# Fitting a nanobody to a DinB-like domain

A surface that mixes hydrocarbon with charge poses a chemical problem: a binder must cover the nonpolar side chains while leaving the charged ones with water or a partner. The target here, a DinB-like domain-containing protein from the Terrabacteria group, presents such a surface, built largely from helices and loops.

Target sequence: MSDLVAEQSRIADRTLTAVEELLRTIDDGDLHVADPGGGWTGATVVSHMTLAGLLWVADIARLQADPELDFFYREEIGHDTIGAIPPTAAEAADKIASLRRTMVSTMPNHTPEILERSVEITTLGRMTVAEWLPIIVGHVVHHRDQLHAVLKSRGKLPERFEVPEGHTGEDA

Starting nanobody: EVQLVESGGGLVQPGRSLTLSCAASGFKISSAYLGWYRQAPGKQRELVAAHVSYYTYYADSVKGRFTISRDNAKNSIYLQMNSLRPEDTALYYCAALDFDSFRAYWGQGTQVTVSS

Folding the sequences together gives this model.
């Protein structure tokens, strides 16, 4: 496994572990309160993270199976890609735990050959899998932060989960 | 309209430093995936450094020599390049991905040439 893949795997694992722990801490009601601006609930954020991550897992499997595949239509990953809404915080935590295991177990499939594959991804343009992987892991981090923001806006984010705005290089 | 404009490239001697800048307009960089990429002639584009939220990534070839940073107030991204080597010669691109629209934006690039 390349250093890129190992580092991205570690980030995804730590991020989703922390999200799972958070979700096992909050009440079901906390999961379903919306951002004051009328945005997504925590439940919707978890649903979107899970679906987007699983689509990526499937994409890597498709690239392994089809050496001629070089295009993915991903325009719908934005606002409209929402899967099943978890009814409870425990179910939301279970979804995140399952996503974590599946994303981490997919990382070894990033062989040198796969990493060099060039794909056209709608709205992102043409990129290699090596360029795409940090974007997918970054998407996980972004939605963790979104979940934190939703909970914090309602006074429901426990202090131990807070990450200072603009903090970089965090590894603990 | 989203725009990324790189600057700061040039011709430098090995061992010297450069700072690349990328000014963003049309979106806020504070919640985006941010990347510096480079492409040498005849090679594929490669990720040099990436930054999202609290996480920063560097390619092994630049680790310890290059530093990505951002200034949210100026809506700008930087790449500090120290101890430059001839193999760092490339066209350097700033890239941003807006997670709300799931769209990537690329600058036009700025040339860095490391030669005596």
């Amino acid at each position: 496994m390349s250093d890129l893949v190992a580092e991205q795997s570690r980030i995804a694992d730590r991020t989703l572990t922390a999200v799972e722990e958070l979700l096992r801490t909050i009440d079901d009601g906390d999961l379903h309160v919306a951002d004051p601006g009328g945005g997504w609930t925590g439940a919707t954020v978890v649903s979107h993270m899970t679906l987007a991550g699983l689509l990526w897992v499937a994409d890597i499997a498709r690239l392994q199976a089809d050496p001629e595949l070089d295009f993915f239509y991903r325009e719908e990953i934005g606002h409209d890609t929402i899967g099943a809404i978890p009814p409870t915080a425990a179910e939301a935590a279970d979804k995140i735990a399952s996503l974590r295991r599946t994303m981490v177990s997919t990382m070894p499939n990033h062989t040198p050959e796969i990493l060099e594959r060039s794909v056209e991804i709608t709205t992102l343009g043409r990129m290699t899998v090596a360029e795409w992987l940090p974007i997918i892991v970054g998407h996980v981090v972004h939605h963790r932060d979104q979940l934190h923001a939703v909970l914090k806006s309602r006074g429901k984010l426990p202090e131990r989960f807070e990450v200072p705005e603009g903090h970089t290089g965090e590894d603990a | 309209e989203v725009q990324l404009v790189e600057s700061g490239g040039g011709l430098v001697q090995p061992g010297r430093s450069l700072t690349l800048s990328c000014a963003a307009s049309g979106f806020k960089i504070s919640s985006a995936y941010l990347g510096w990429y480079r492409q040498a002639p005849g090679k594929q584009r490669e990720l040099v450094a990436a930054h999202v939220s609290y996480y920063t990534y560097y390619a092994d070839s630049v680790k310890g020599r290059f530093t990505i940073s951002r200034d949210n107030a100026k809506n700008s991204i930087y790449l500090q390049m120290n101890s430059l080597r001839p193999e760092d010669t490339a066209l350097y691109y700033c890239a941003a991905l807006d997670f709300d629209s799931f769209r990537a934006y690329w600058g036009q690039g700025t040339q860095v040439t490391v030669s005596s």

Residues are numbered sequentially along each chain, not by an antibody convention. All structures and outcomes come from computation, and none has been measured in the laboratory.

In the starting model, the binder's Tyr33 in CDR1 rests against target Pro134 and Ile135. CDR2 reaches the target's first helix and the region around Arg144, CDR3 extends from target Thr123 to His142, and framework Arg45 forms a salt bridge with target Glu131.

## Round 1: F99L

The CDR3 substitution F99L leaves predicted affinity about the same. Binder Phe99 lies against target Gly138, His139 and His142, and the smaller leucine retains both histidines. New contacts elsewhere, including a hydrogen bond from binder Asp100 to target His142, bring no net advantage, so the starting design stays.

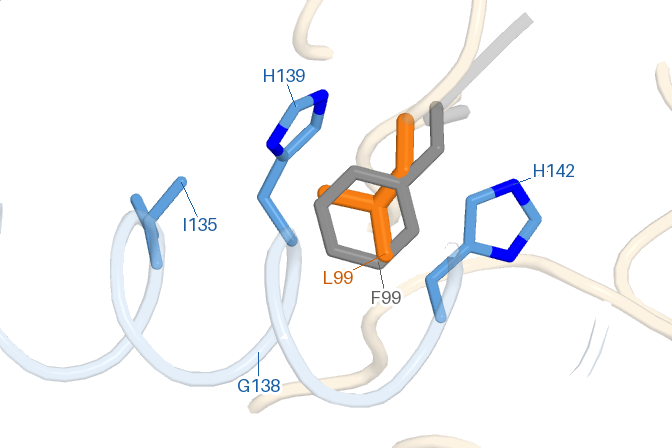
F99L beside target Gly138, His139 and His142, with the old side chain gray, the new one orange and target residues blue. Only one of the repeated predictions is pictured each time, with dashes for its possible hydrogen bonds; the description keeps to bonds found in a majority of the models.

## Round 2: F99S/F102L

Together, F99S/F102L are predicted to destabilize the complex severely. In CDR3, Phe99 covers the target's histidine pair and Phe102 meets target Ile77 and Leu124, but the variant cannot be placed reliably on the target. Lost nonpolar surface is a plausible cause, although the two substitutions cannot be separated here.

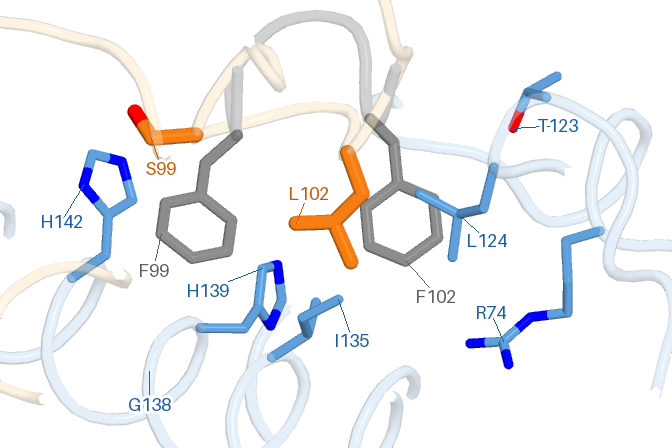
F99S/F102L with target Thr123, Leu124, His139 and His142.

## Round 3: Y33R

With Y33R in CDR1, the nanobody is predicted to bind worse. Arginine keeps the contact with target Ile135 but loses Pro134, and the binder shifts. Its Tyr37 and Arg45 leave target Glu131, and its Leu47 leaves Pro134, while CDR2 finds new contacts. A flexible, charged chain appears to be a poor replacement for a ring on this nonpolar patch.

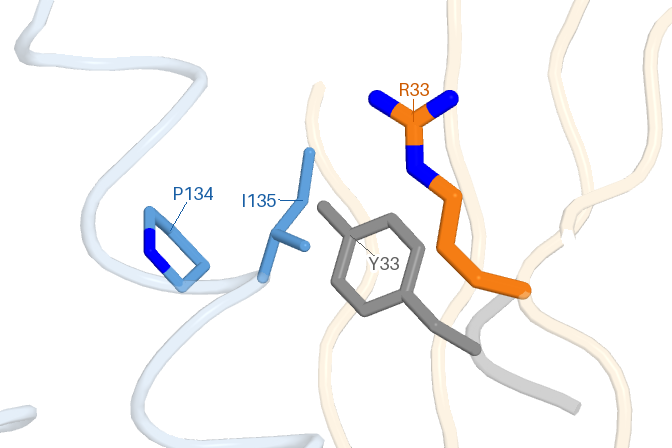
Y33R next to target Pro134 and Ile135.

## Round 4: Y33E/H51T

Predicted affinity falls sharply with Y33E/H51T. Beforehand, binder Tyr33 covers target Pro134 and Ile135, while His51 in CDR2 only grazes target Thr168. Afterward, no dependable binding arrangement emerges. Burying a carboxylate against hydrocarbon would be costly, but the threonine may also contribute.

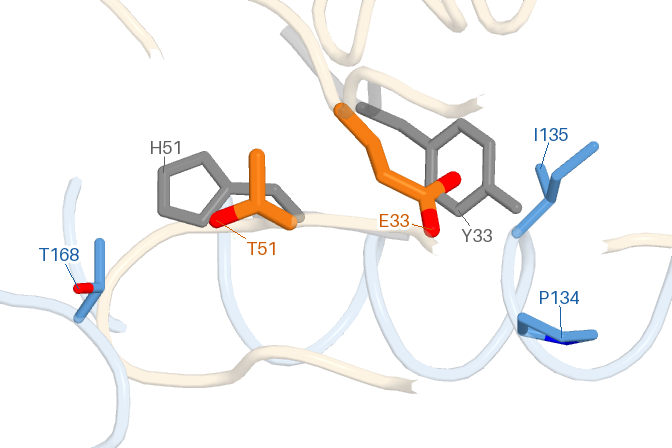
Y33E/H51T laid onto the earlier design's pose, with target Pro134, Ile135 and Thr168.

## Round 5: Y54F/F102I

The pair Y54F/F102I is predicted to destabilize the complex. In CDR2, Tyr54 hydrogen-bonds to target Arg144 and the His167 backbone, whereas Phe54 merely rests against Gly166 and His167. In CDR3, Ile102 keeps the backbone bond to target Thr123 but trades Ile77 and Leu124 for His79. Binder Ser53 also loses its bond to target Asp145. Either substitution could be responsible, and the starting design remains the best so far.

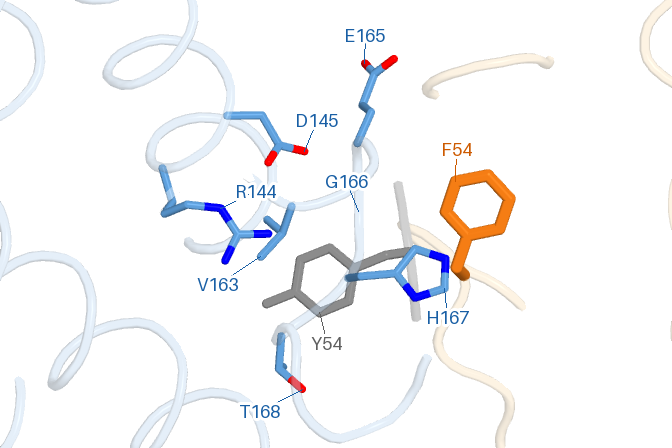
Y54F among target Arg144, Val163, Gly166 and His167.

## Round 6: S31G

Predicted affinity rises with S31G in CDR1. Serine makes only marginal contact with target His142, whereas glycine hydrogen-bonds to it through the binder's backbone. Glycine's conformational freedom may permit this approach. Binder Phe102 also gains target His139, and binder Asp60 loses contact with target Asp3, possibly easing repulsion. S31G is carried forward.

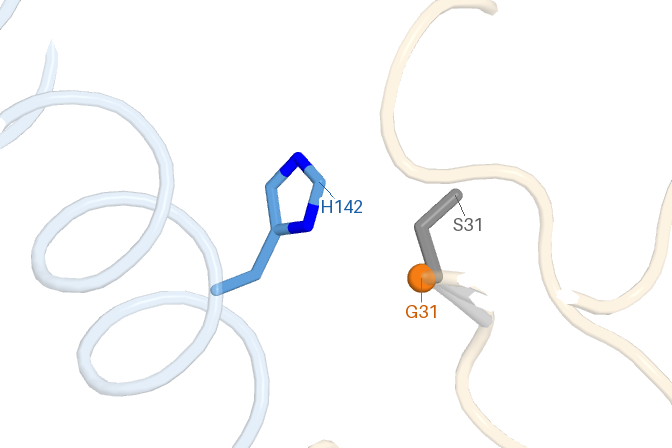
S31G beside target His142.

## Round 7: Y54S

Added to S31G, Y54S is predicted to stabilize the complex. In the best design so far, binder Tyr54 hydrogen-bonds to target Arg144 and lies along the target's C-terminal tail. Serine only brushes Arg144 and Val163, so the local contacts do not explain the gain. A new salt bridge between binder Lys63 and target Glu7 may contribute. The best design so far becomes S31G/Y54S.

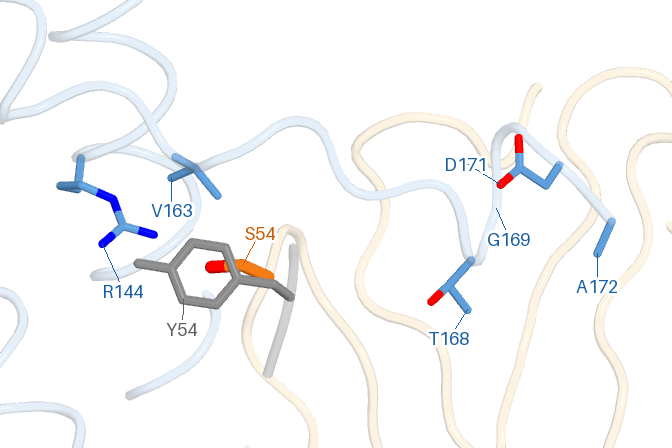
Y54S with target Arg144, Val163, Thr168, Gly169 and Asp171.

## Round 8: F99L

On this new background, F99L again makes no appreciable difference to predicted binding. Leucine gives up target Gly138 and retains His139 and His142, suggesting that an aliphatic side chain can serve here as well as a ring. The binder keeps Phe99.

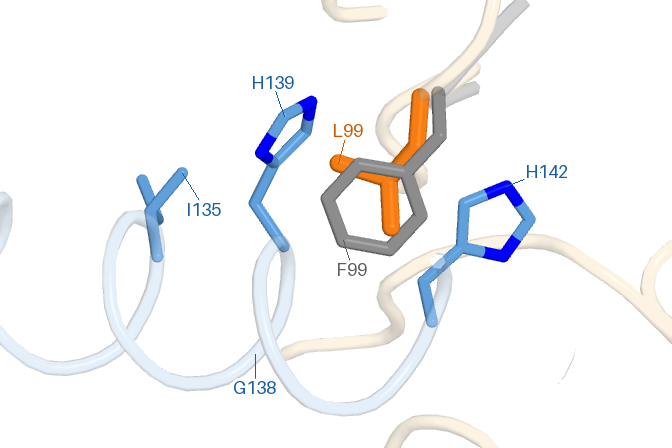
F99L near target Ile135, Gly138, His139 and His142.

## Round 9: F99Y/F102L

The variant F99Y/F102L is predicted to bind about as well as the best design so far, and is not adopted. Binder Tyr99 preserves the ring's contacts and adds hydrogen bonds to the target backbone at Ile135 and His139. Binder Leu102 keeps the backbone bond to target Thr123 while exchanging Leu124 and Trp132 for Ile77. Tolerance of Leu102 here points toward Ser99 as the difficulty in round 2, although the backgrounds differ and opposing effects could cancel.

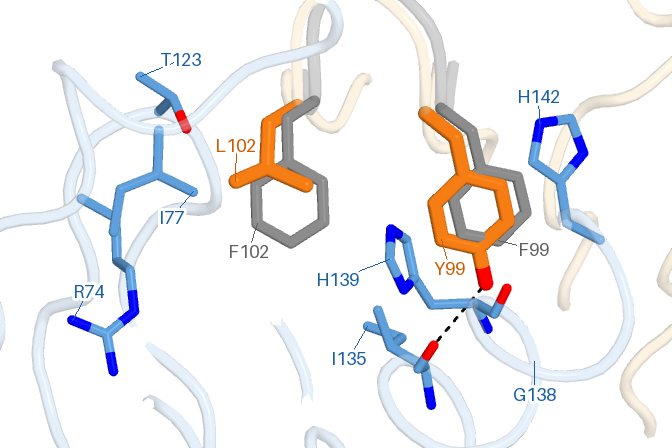
F99Y/F102L with target Ile77, Thr123, Ile135, His139 and His142.

## Round 10: Y55E/F99S

With Y55E/F99S, predicted affinity falls. In CDR2, Glu55 loses tyrosine's hydrogen bond to target Gln8, stays against Ile11, and gains Val141 and a salt bridge with Arg14. Binder Ser99 reaches only target His142, giving up Gly138 and His139. This again suggests that serine is too small, but its effect is not isolated.

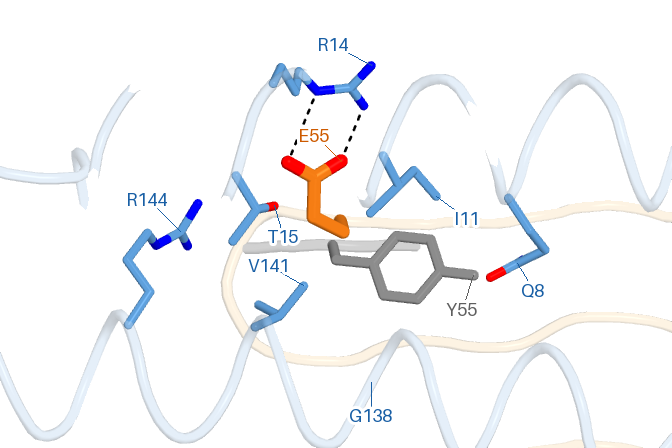
Y55E among target Gln8, Ile11, Arg14 and Val141.

## Round 11: S53R

S53R, in CDR2, is predicted to destabilize the complex. Serine's hydrogen bond to target Asp145 becomes a salt bridge, and arginine also meets target Val141. These contacts look favorable and do not account for the result. Desolvating and immobilizing a long cation near target Arg144 may cost more than the ion pair returns.

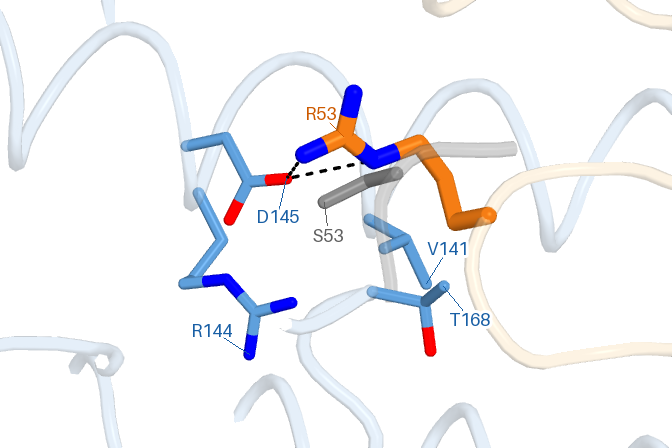
S53R beside target Val141, Arg144 and Asp145.

## Round 12: Y33D

The nanobody carrying Y33D is predicted to bind far worse. The ring that covers target Pro134 and Ile135 is gone, and the model offers no trustworthy placement for the binder. Since arginine is also unfavorable here, the likely requirement is a broad, uncharged surface.

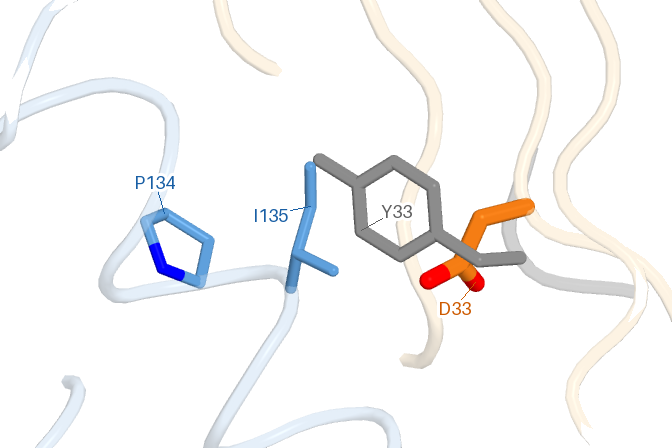
Y33D with target Pro134 and Ile135.

## Round 13: V52T/D100R

Combining V52T/D100R lowers predicted affinity. In CDR2, Val52 sits against target Val141, a contact that the more polar threonine scarcely maintains. Residue 100 in CDR3 stays at the fringe of target Gly78 and His79 with either charge. Binder Ser54 gains hydrogen bonds to target Arg144 and Asp145, apparently without compensating. Weaker nonpolar contact, the charge reversal or both may be responsible.

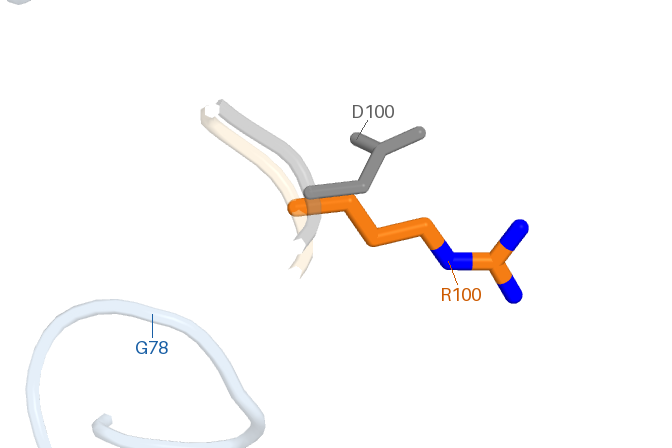
D100R near target Gly78.

## Round 14: R103K

Predicted affinity holds steady with R103K in CDR3. Arginine leans on target Thr123, while lysine keeps the positive charge and only skims Thr123 and Leu124. That contact therefore seems to contribute little. S31G/Y54S remains the best design so far.

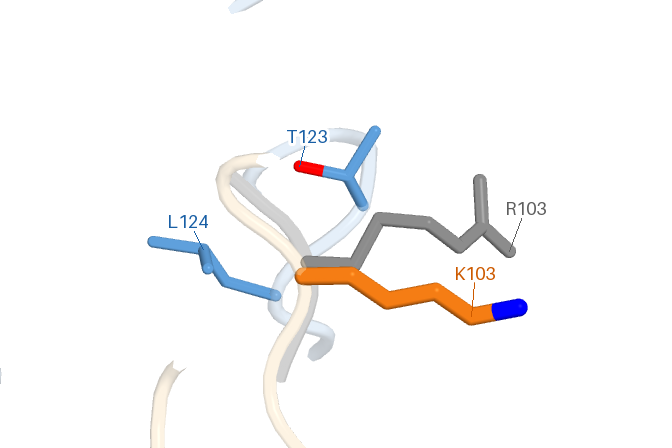
R103K beside target Thr123 and Leu124.

## Round 15: S30K/S54D

S30K/S54D is predicted to stabilize the complex, and both substitutions are kept. Residue 30 in CDR1 has no persistent target contact before or after. In CDR2, Asp54 replaces serine's glancing contacts with a salt bridge to target Arg144 and firmer contact with Val163. Binder Ser53 gains a hydrogen bond to Arg144, and framework Gln44 meets target Thr128. Charge pairing is the most evident explanation, although a contribution from Lys30 cannot be excluded.

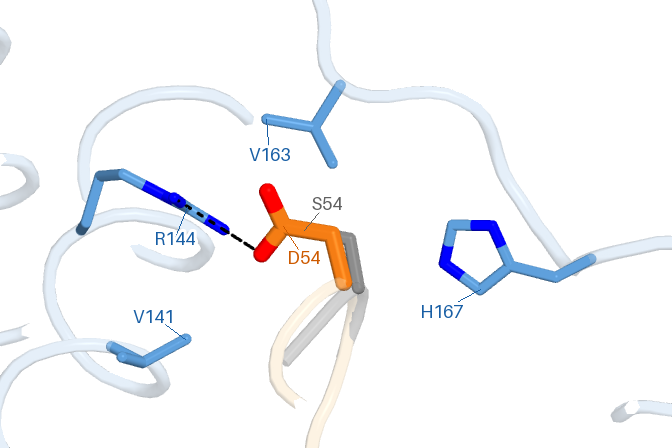
S54D with target Val141, Arg144, Val163 and His167.

## The design with S30K/S31G/Y54D

The best design overall carries S30K/S31G/Y54D and is predicted to bind far better than the starting nanobody, with a confidently modelled interface.

Final sequence: EVQLVESGGGLVQPGRSLTLSCAASGFKIKGAYLGWYRQAPGKQRELVAAHVSDYTYYADSVKGRFTISRDNAKNSIYLQMNSLRPEDTALYYCAALDFDSFRAYWGQGTQVTVSS

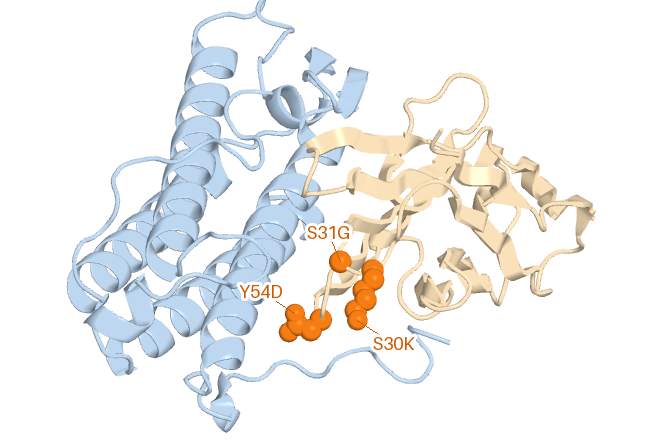
The whole final complex, with the target pale blue, the binder pale orange and the side chains that differ from the start as orange spheres.

## What this target wants from a binder

The predictions favor a nonpolar center, with binder Tyr33 over target Pro134 and Ile135, and phenylalanine, leucine or perhaps tyrosine at position 99 against target His139 and His142. Binder Val52 and Leu97 extend this surface. Backbone bonds from binder residues 102 and 104 hold target Thr123, and framework Arg45 pairs with target Glu131.

Around this center, the favored binder residues are small: glycine at 31 beside target His142, serine at 53 beside Asp145, and aspartate at 54, tested only together with Lys30, facing Arg144. Position 103 accepts arginine or lysine.

The predictions argue against charge of either sign at binder position 33, against arginine at 53 and, on the evidence of paired substitutions only, against serine at 99. They also caution against adding a salt bridge for its own sake, since a variant can gain one while its predicted affinity falls.